# Variants of a nanobody against a Eubacterium phage portal protein

The target is a phage portal protein from Eubacterium, or possibly one domain of it.

Target sequence: MLEGRTKTININEYSKAGDDRICQFYANINSDAPETMDMGRSILNQELYKINRVQAMKDQADFETYVYGIQDEMIAEKNNSQEVTE

Starting nanobody, numbered sequentially rather than by an antibody scheme: EVQLVESGGGVVQPGRSLRLSCAASGFTIPDYTMHWVRQAPGKGLEWIGNIFVAGRANYNPSLKSLVTISRDDSTNTLYLQMNSLRAEDTAIYYCARQEGYYFSSSNILRGLDYWGKGTLVTVSS

The predicted pose of the binder on its target:
């Protein structure tokens, strides 16, 4: 009988203008506590960010929305696992 | 110049609700993950929650049923709705802006680059 399985999902993605990276996005979700996920954004090139702000902000919202879906699936999976073990 | 100004604090009776506001200038609130943090007298900072750029709110589990974070993009204002207030909710309430990585499992408040001066909420009969 298997017990105590945990999973960690790390997601990294960039906002780009042409071949140039503007921002890095990061998310970390642990199956033990998927309700408390971590997300961040680091601006890699301030000048390009200022020029491409509208696109960079859209890319951030798209990244976050994608991660929300993963979070929801992991919360549902945790609830099903707890139901089985209880 | 980036500024955050909290308002809406004051004296309120237990069991009542209160909405705090955080007006931002020098940046656009929906462009950043924004946080609410509080500090009770003689205590450390306590994270209340945040709202991500795409709009999902994330809350301290111990406060989740009592608070709601929202924002109004047209007025560039962040809100904290607090319900069923208790004496232990007496604190200075701060809004703060995030730039960079925020890691809930490590050092809290890392990446909070600008803070308001706070607004005092006193829950008292």
């Amino acid at each position: 009988m298997l017990e105590g399985r945990t999973k960690t999902i790390n997601i990294n993605e960039y906002s780009k203008a042409g071949d140039d990276r503007i921002c890095q996005f990061y998310a970390n979700i642990n199956s033990d506590a998927p309700e408390t996920m971590d997300m961040g954004r680091s601006i890699l090139n301030q000048e390009l960010y200022k020029i491409n702000r509208v696109q960079a902000m859209k890319d951030q919202a798209d990244f976050e929305t994608y991660v929300y879906g993963i979070q929801d699936e992991m919360i549902a999976e945790k609830n099903n696992s707890q139901e089985v073990t209880e | 110049e980036v500024q955050l100004v909290e308002s809406g604090g004051g004296v309120v009776q237990p069991g009542r609700s209160l909405r705090l506001s955080c007006a931002a200038s020098g940046f656009t609130i929906p462009d950043y993950t924004m946080h609410w943090v509080r500090q009770a007298p003689g205590k450390g900072l306590e994270w209340i929650g945040n709202i991500f750029v795409a709009g999902r709110a994330n809350y301290n589990p111990s406060l989740k049923s009592l608070v709601t974070i929202s924002r109004d993009d047209s007025t560039n204002t962040l809100y904290l709705q607090m319900n069923s207030l208790r004496a232990e909710d007496t604190a200075i309430y701060y809004c703060a802006r995030q730039e960079g990585y925020y890691f809930s499992s490590s050092n809290i408040l890392r990446g909070l680059d600008y803070w308001g001066k706070g607004t005092l909420v006193t829950v008292s009969s």

All structures and binding outcomes here are computed predictions, not experimental measurements.

## Y32D/A54M

Y32D/A54M is predicted to weaken binding greatly relative to the starting design, which remains the incumbent. In the nanobody, CDR1's Y32 only grazes target R41, whereas CDR2's A54 nestles against target helix residues A61, E64 and Y68. Methionine may be too long for that space, but the variant has no reliable pose and either replacement could be responsible.

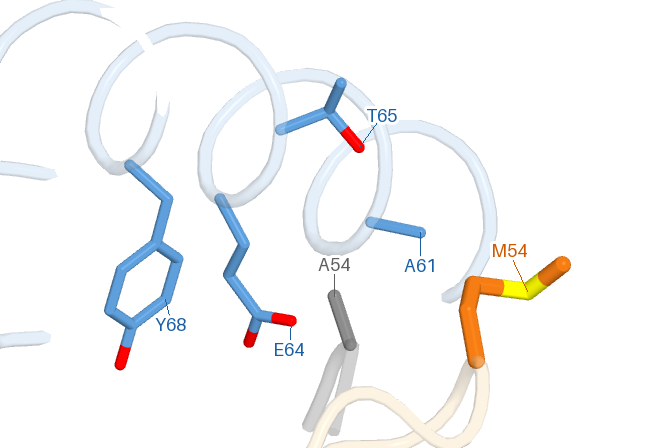
A54M, with the old side chain gray, the new one orange and target A61, E64, T65 and Y68 blue. Dashes in these pictures mark polar contacts in a single prediction; the text counts only contacts that most of the models share.

## F52Y/A54G

With F52Y/A54G, predicted affinity decreases sharply. CDR2's F52 normally lies against target M37, M39 and Y68. Tyrosine brings a hydroxyl to this greasy patch, while glycine removes the neighbouring A54 methyl and loosens the backbone. Either could explain why the model finds no convincing complex.

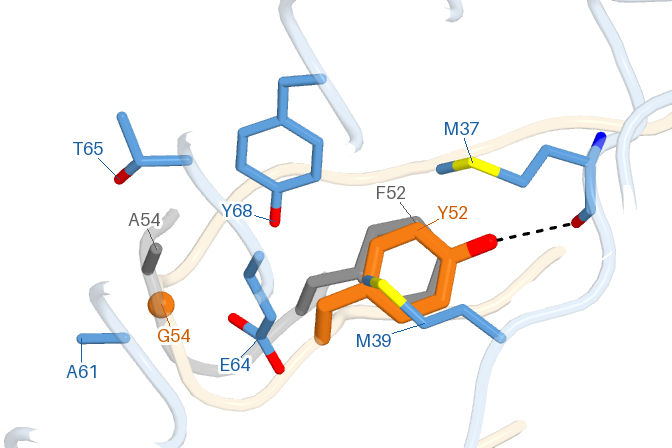
F52Y/A54G beside target M37, M39, A61, E64 and Y68.

## F52K/Y101T

F52K/Y101T heavily underperforms the incumbent in silico. The binder gives up two rings, one on the target's methionine patch and one, in CDR3, on target Y26. Burying a lysine charge among methionines is probably costly, though the docking is too uncertain to show it.

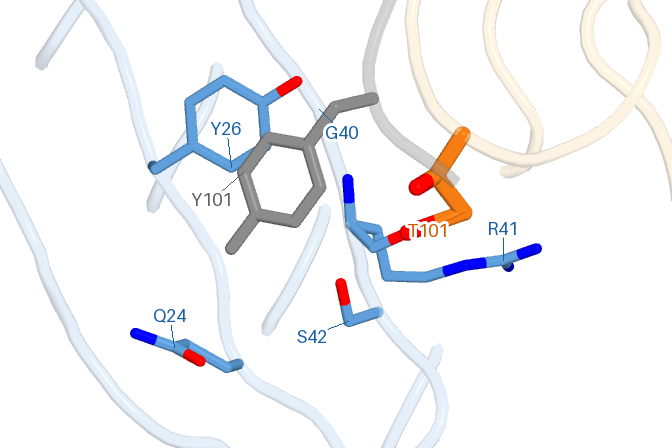
Y101T with target Q24, Y26, R41 and S42.

## D31N/R56Y

Predicted binding is much reduced by D31N/R56Y. In the incumbent, CDR1's D31 forms a salt bridge with target R53, while CDR2's R56 pairs with target D72, hydrogen-bonds to Q71 and leans on Y68. Removing both charges may be what leaves this design without a dependable pose.

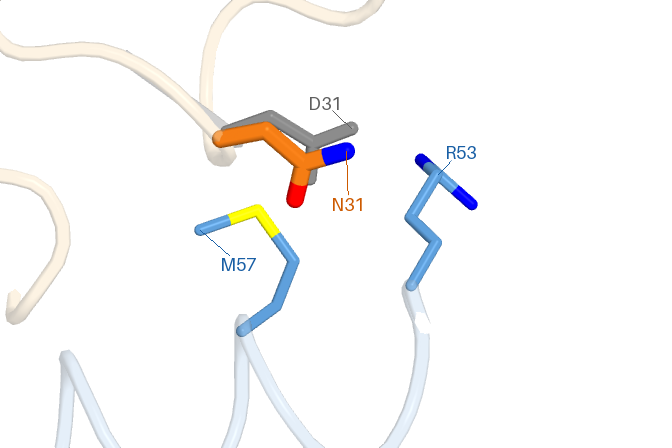
D31N laid onto the incumbent's pose, near target R53 and M57.

## T28W/T33H

The CDR1 pair T28W/T33H brings a large decrease in predicted affinity. The two threonines only brush target R53 and E64, respectively, so lost contacts hardly explain it. The larger rings may not fit, but the model cannot place this variant with confidence.

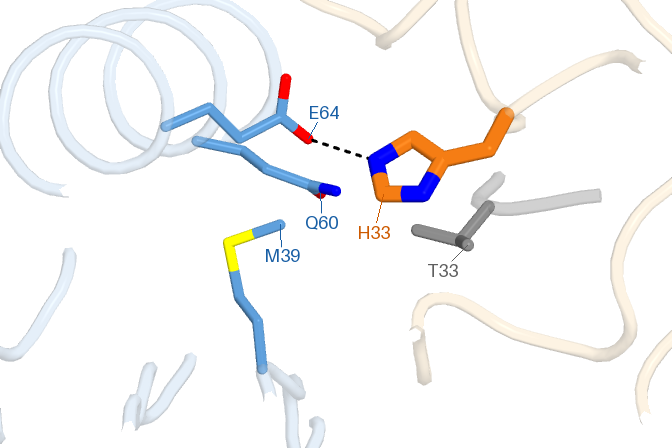
T33H near target M39, Q60 and E64.

## Y32E/G100R

Y32E/G100R is predicted to strengthen binding and becomes the incumbent. Binder E32 makes a salt bridge with target R41, which the tyrosine scarcely reached. In CDR3, R100 only skims target R41 and S42, losing the glycine's backbone hydrogen bond to R41.

Elsewhere, binder R56 and N58 gain hydrogen bonds to the target backbone at Y68 and M37, while binder E99 loses its salt bridge to R41 and S104 its bond to D38. The gain could come from the new charge pair or from this wider rearrangement.

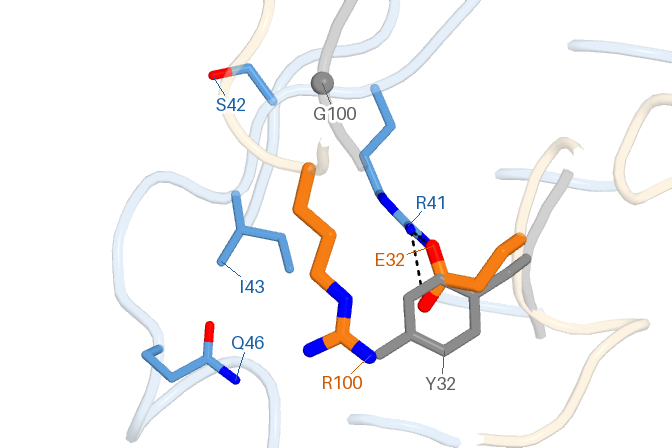
Y32E/G100R with target R41, S42, I43 and Q46.

## R100D/S105A

Predicted affinity increases with R100D/S105A, and both CDR3 replacements are carried forward. The contacts say little about why: binder D100 touches target R41 only lightly, and A105 is as marginal to target D38 as the serine was. Exchanging a positive charge for a negative one near the target arginine is a plausible benefit, although the alanine may contribute too.

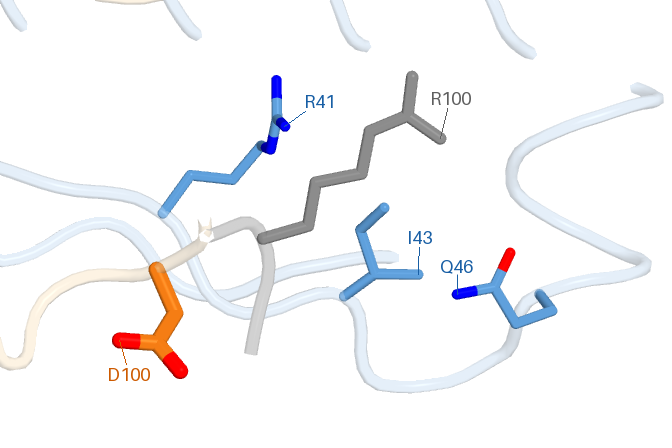
R100D beside target R41, I43 and Q46.

## E32Y/V53F

E32Y/V53F is predicted to weaken binding severely. The first replacement removes the binder's salt bridge to target R41. The second puts a ring where CDR2's V53 rests on target Q60 and hydrogen-bonds through its backbone to E64. Crowding against that helix is a reasonable guess, with no trustworthy complex to inspect.

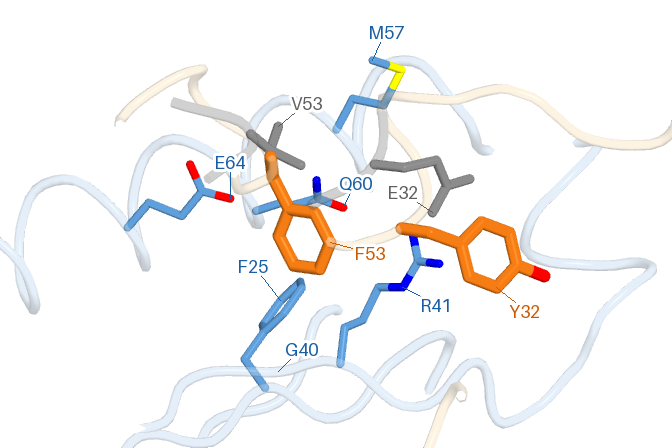
E32Y/V53F among target R41, M57, Q60 and E64.

## V53R/A105Y

For V53R/A105Y, predicted binding is greatly reduced. Both binder side chains grow considerably, one from a compact valine against target Q60, the other from an alanine at the edge of target D38. No credible pose emerges, perhaps because one or both sites lack room.

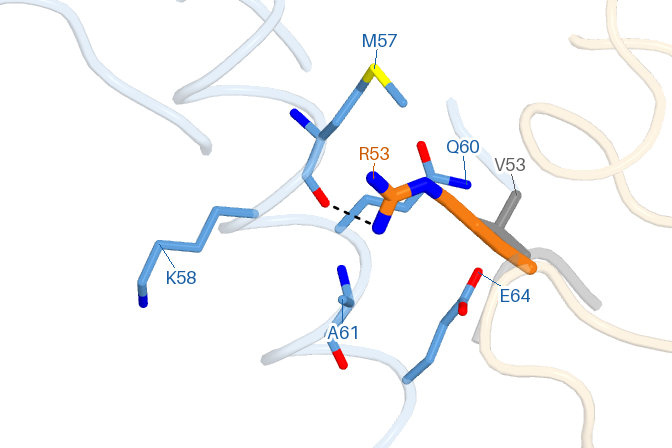
V53R with target M57, K58, Q60, A61 and E64.

## E32Y/E99G

E32Y/E99G outperforms the incumbent in silico and takes its place. Restoring binder Y32 sacrifices a salt bridge to target R41, and CDR3 position 99 has only a glancing contact with R41 before and after. However, binder Y101 gains a backbone-to-backbone hydrogen bond with R41, and N58 gains a bond to the backbone of target E35.

In this complex, binder D100 forms a salt bridge with R41 and both packs against and backbone-bonds to target I43. Glycine may let CDR3 settle along the target strand. The result also casts suspicion on V53F in the earlier pairing with E32Y.

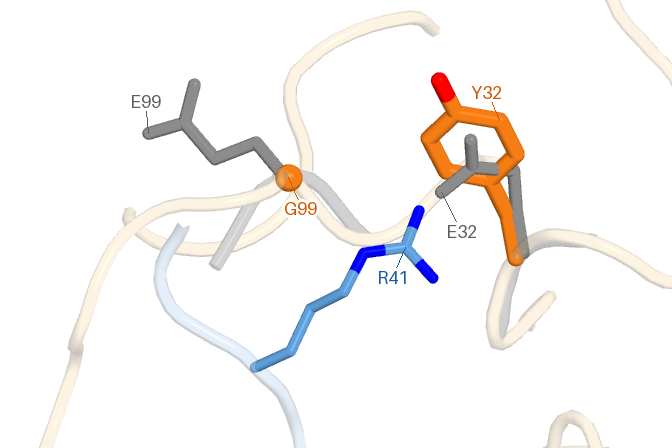
E32Y/E99G around target R41.

## D31S/A57T

D31S/A57T leaves predicted binding essentially unchanged, so the incumbent stays. Binder S31 keeps the backbone bond to target R41 and the packing on M57, but loses the salt bridge to R53. CDR2 position 57 makes no steady contact either way, and binder Y101's backbone bond disappears. The charge at 31 therefore looks dispensable here.

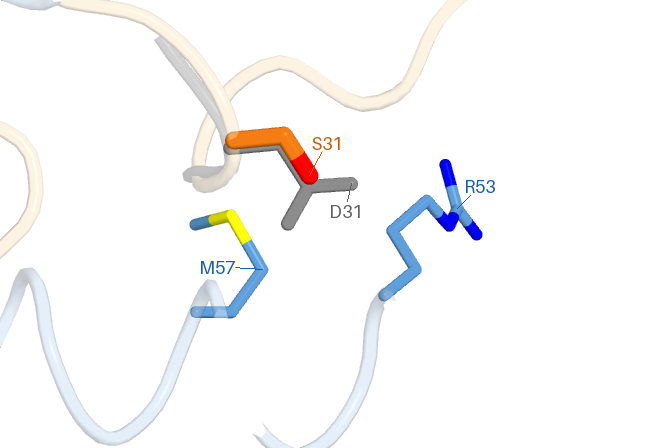
D31S next to target R53 and M57.

## R56W/D100I

Predicted affinity decreases steeply with R56W/D100I. Hydrophobic side chains replace two charged ones, removing the salt bridges from binder R56 to target D72 and from binder D100 to target R41. The model no longer settles on a binding mode, which suggests that at least one of these residues is an anchor.

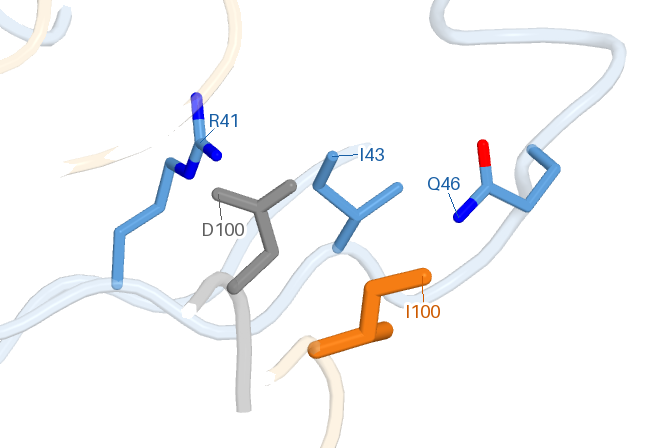
D100I with target R41, I43 and Q46.

## V53N/Y102S

V53N/Y102S underperforms by a wide margin in silico. Binder N53 keeps the backbone bond to target E64 and lies against Q60 and E64, but loses valine's contact with M57. In CDR3, Y102 rested on target Y26 and backbone-bonded to S42, whereas serine makes no lasting contact. Backbone bonds from binder G55 and Y101 also go. Poorer hydrophobic packing in both loops is a likely cause.

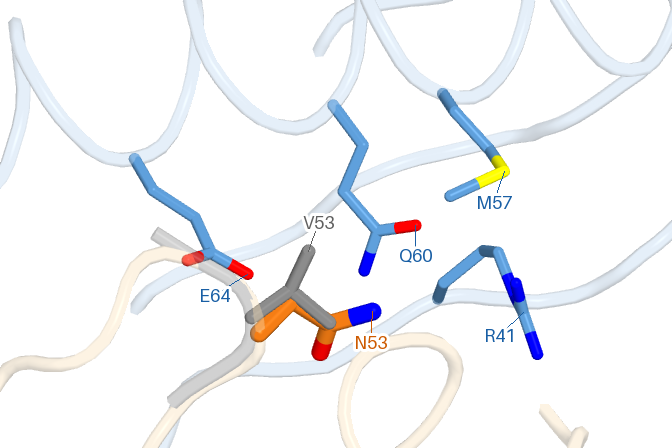
V53N beside target R41, M57, Q60 and E64.

## Y32R/N58D

Y32R/N58D is predicted to weaken binding substantially. Binder R32 puts a positive charge close to target R41. In CDR2, D58 keeps the hydrogen bond to target Q71, trades the backbone of E35 for that of M37 and meets T36, which framework P61 stops touching. Repulsion between the arginines is an appealing explanation, but the CDR2 shift may matter as well.

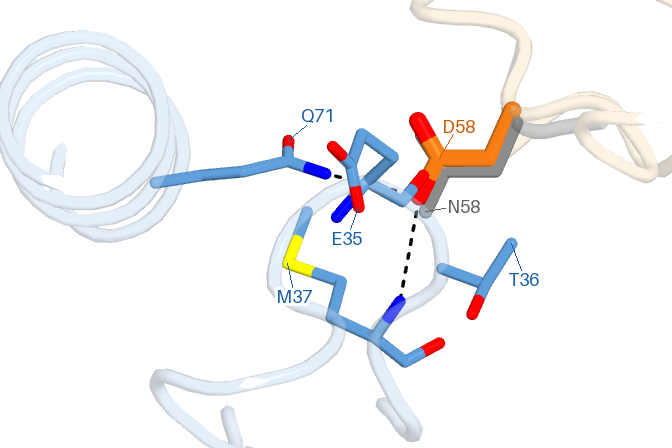
N58D with target E35, T36, M37 and Q71.

## D31F/D100Y

With D31F/D100Y, predicted binding is drastically reduced. Aromatic rings replace the binder aspartates that paired with target R53 and R41, and the complex cannot be modelled reliably. Since serine was tolerated at 31, the loss of D100 or the added bulk seems likelier to blame than the missing D31 charge.

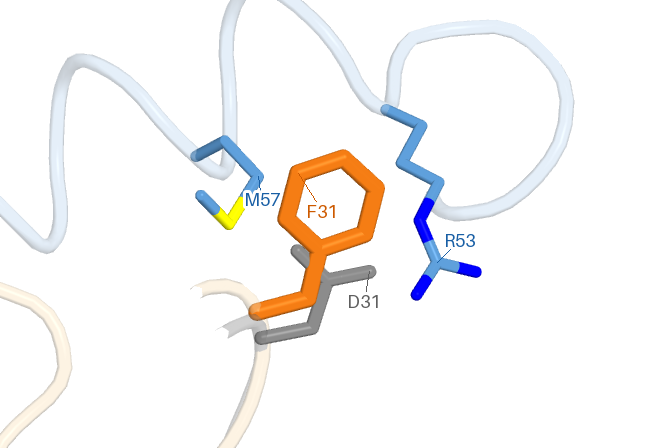
D31F near target R53 and M57.

## F52M/V53Y

A large decrease in predicted affinity follows F52M/V53Y. The binder exchanges its rigid ring on target M37, M39 and Y68 for a flexible chain, and acquires a bulky ring where valine met target M57 and Q60. The placement is uncertain, but the outcome echoes E32Y/V53F and suggests limited room at position 53.

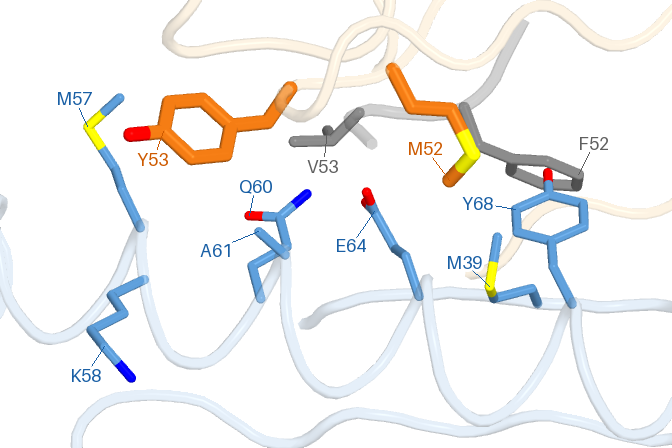
F52M/V53Y among target M39, M57, Q60, E64 and Y68.

## V53A/N58D

V53A/N58D markedly underperforms the incumbent in silico. Binder A53 retains the backbone bond to target E64 but no longer packs against M57 or Q60. Binder D58 holds target Q71 and releases E35, and the backbone bonds from binder G55 and Y101 vanish. Alanine may be too small, although N58D, common to two much weaker predicted binders, is also suspect.

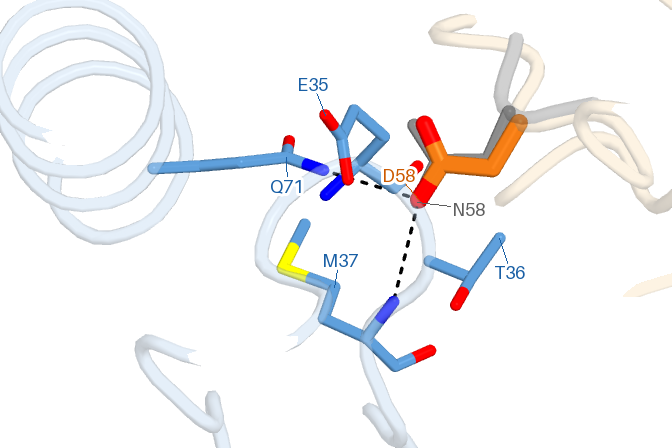
N58D beside target E35, T36, M37 and Q71.

## D31F/V53P

Predicted binding is reduced with D31F/V53P, though less severely than in the preceding design. Binder F31 keeps the backbone bond to target R41 and the M57 contact, and packs against target R53 in place of the salt bridge. Proline, lacking an amide hydrogen, loses the bond to target E64 and rests on that residue instead of M57 and Q60. Binder N58 and Y101 lose their bonds to target E35 and R41. The ring's packing may partly offset these losses.

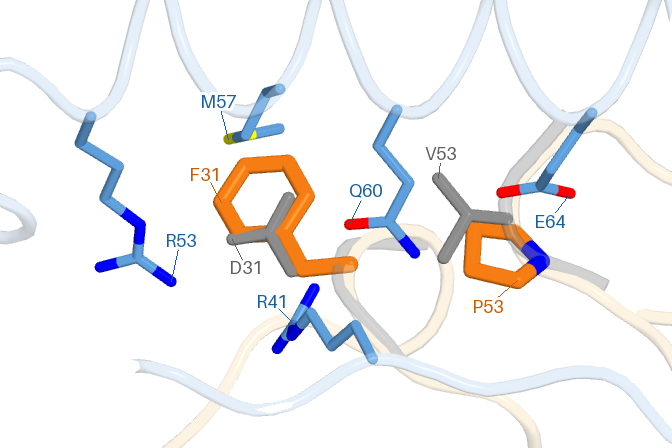
D31F/V53P with target R41, R53, M57, Q60 and E64.

## V53I/Y101I

V53I/Y101I leaves predicted affinity about level and is not carried forward. Binder I53 reproduces valine's contacts with target M57, Q60 and E64, as befits a similar branched hydrophobe. Binder I101 loses the backbone bond to target R41 and only brushes Y26, R41 and S42. Either both replacements are nearly neutral or their effects cancel.

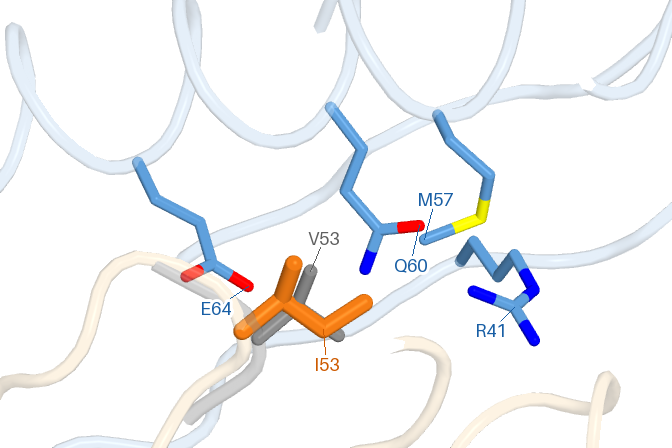
V53I next to target R41, M57, Q60 and E64.

## The best design and what the target favors

The best design in the series carries E99G/G100D/S105A relative to the start, with position 32 back to tyrosine. Its predicted binding is greatly improved, and its interface is modelled with confidence.

Final sequence: EVQLVESGGGVVQPGRSLRLSCAASGFTIPDYTMHWVRQAPGKGLEWIGNIFVAGRANYNPSLKSLVTISRDDSTNTLYLQMNSLRAEDTAIYYCARQGDYYFSASNILRGLDYWGKGTLVTVSS

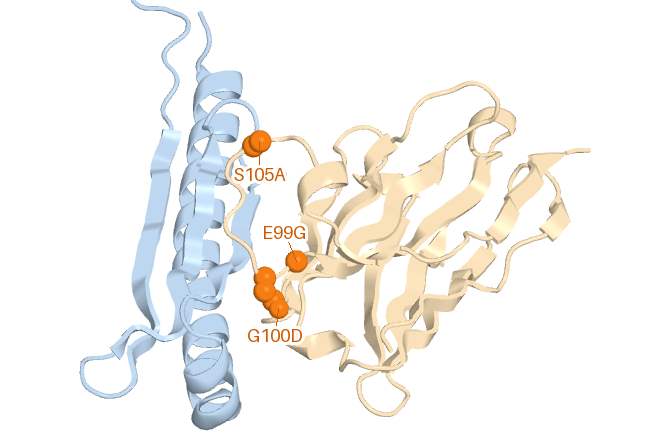
The whole final complex, with the target pale blue, the binder pale orange and side chains that differ from the start as orange spheres.

Because replacements come in pairs, preferences at single positions are inferences. The predictions favor a closely fitted CDR2: phenylalanine at 52 on target M37, M39 and Y68, valine or isoleucine at 53 against M57 and Q60, and alanine at 54 against the helix. Arginine at binder 56 suits target Q71 and D72, and asparagine appears preferable to aspartate at binder 58.

Along the target's R41 to I43 strand, the predictions favor a CDR3 with flexible glycine at 99, aspartate at 100 to pair with R41, and tyrosine at 102 to cover target Y26. Binder positions 31 and 101 seem more forgiving, accepting serine and isoleucine, respectively.

In the binder, the predictions argue against disturbing F52, putting bulky, polar or undersized residues or proline at 53, replacing the charges at 56 and 100 with large hydrophobes, and placing a positive charge at 32 beside target R41.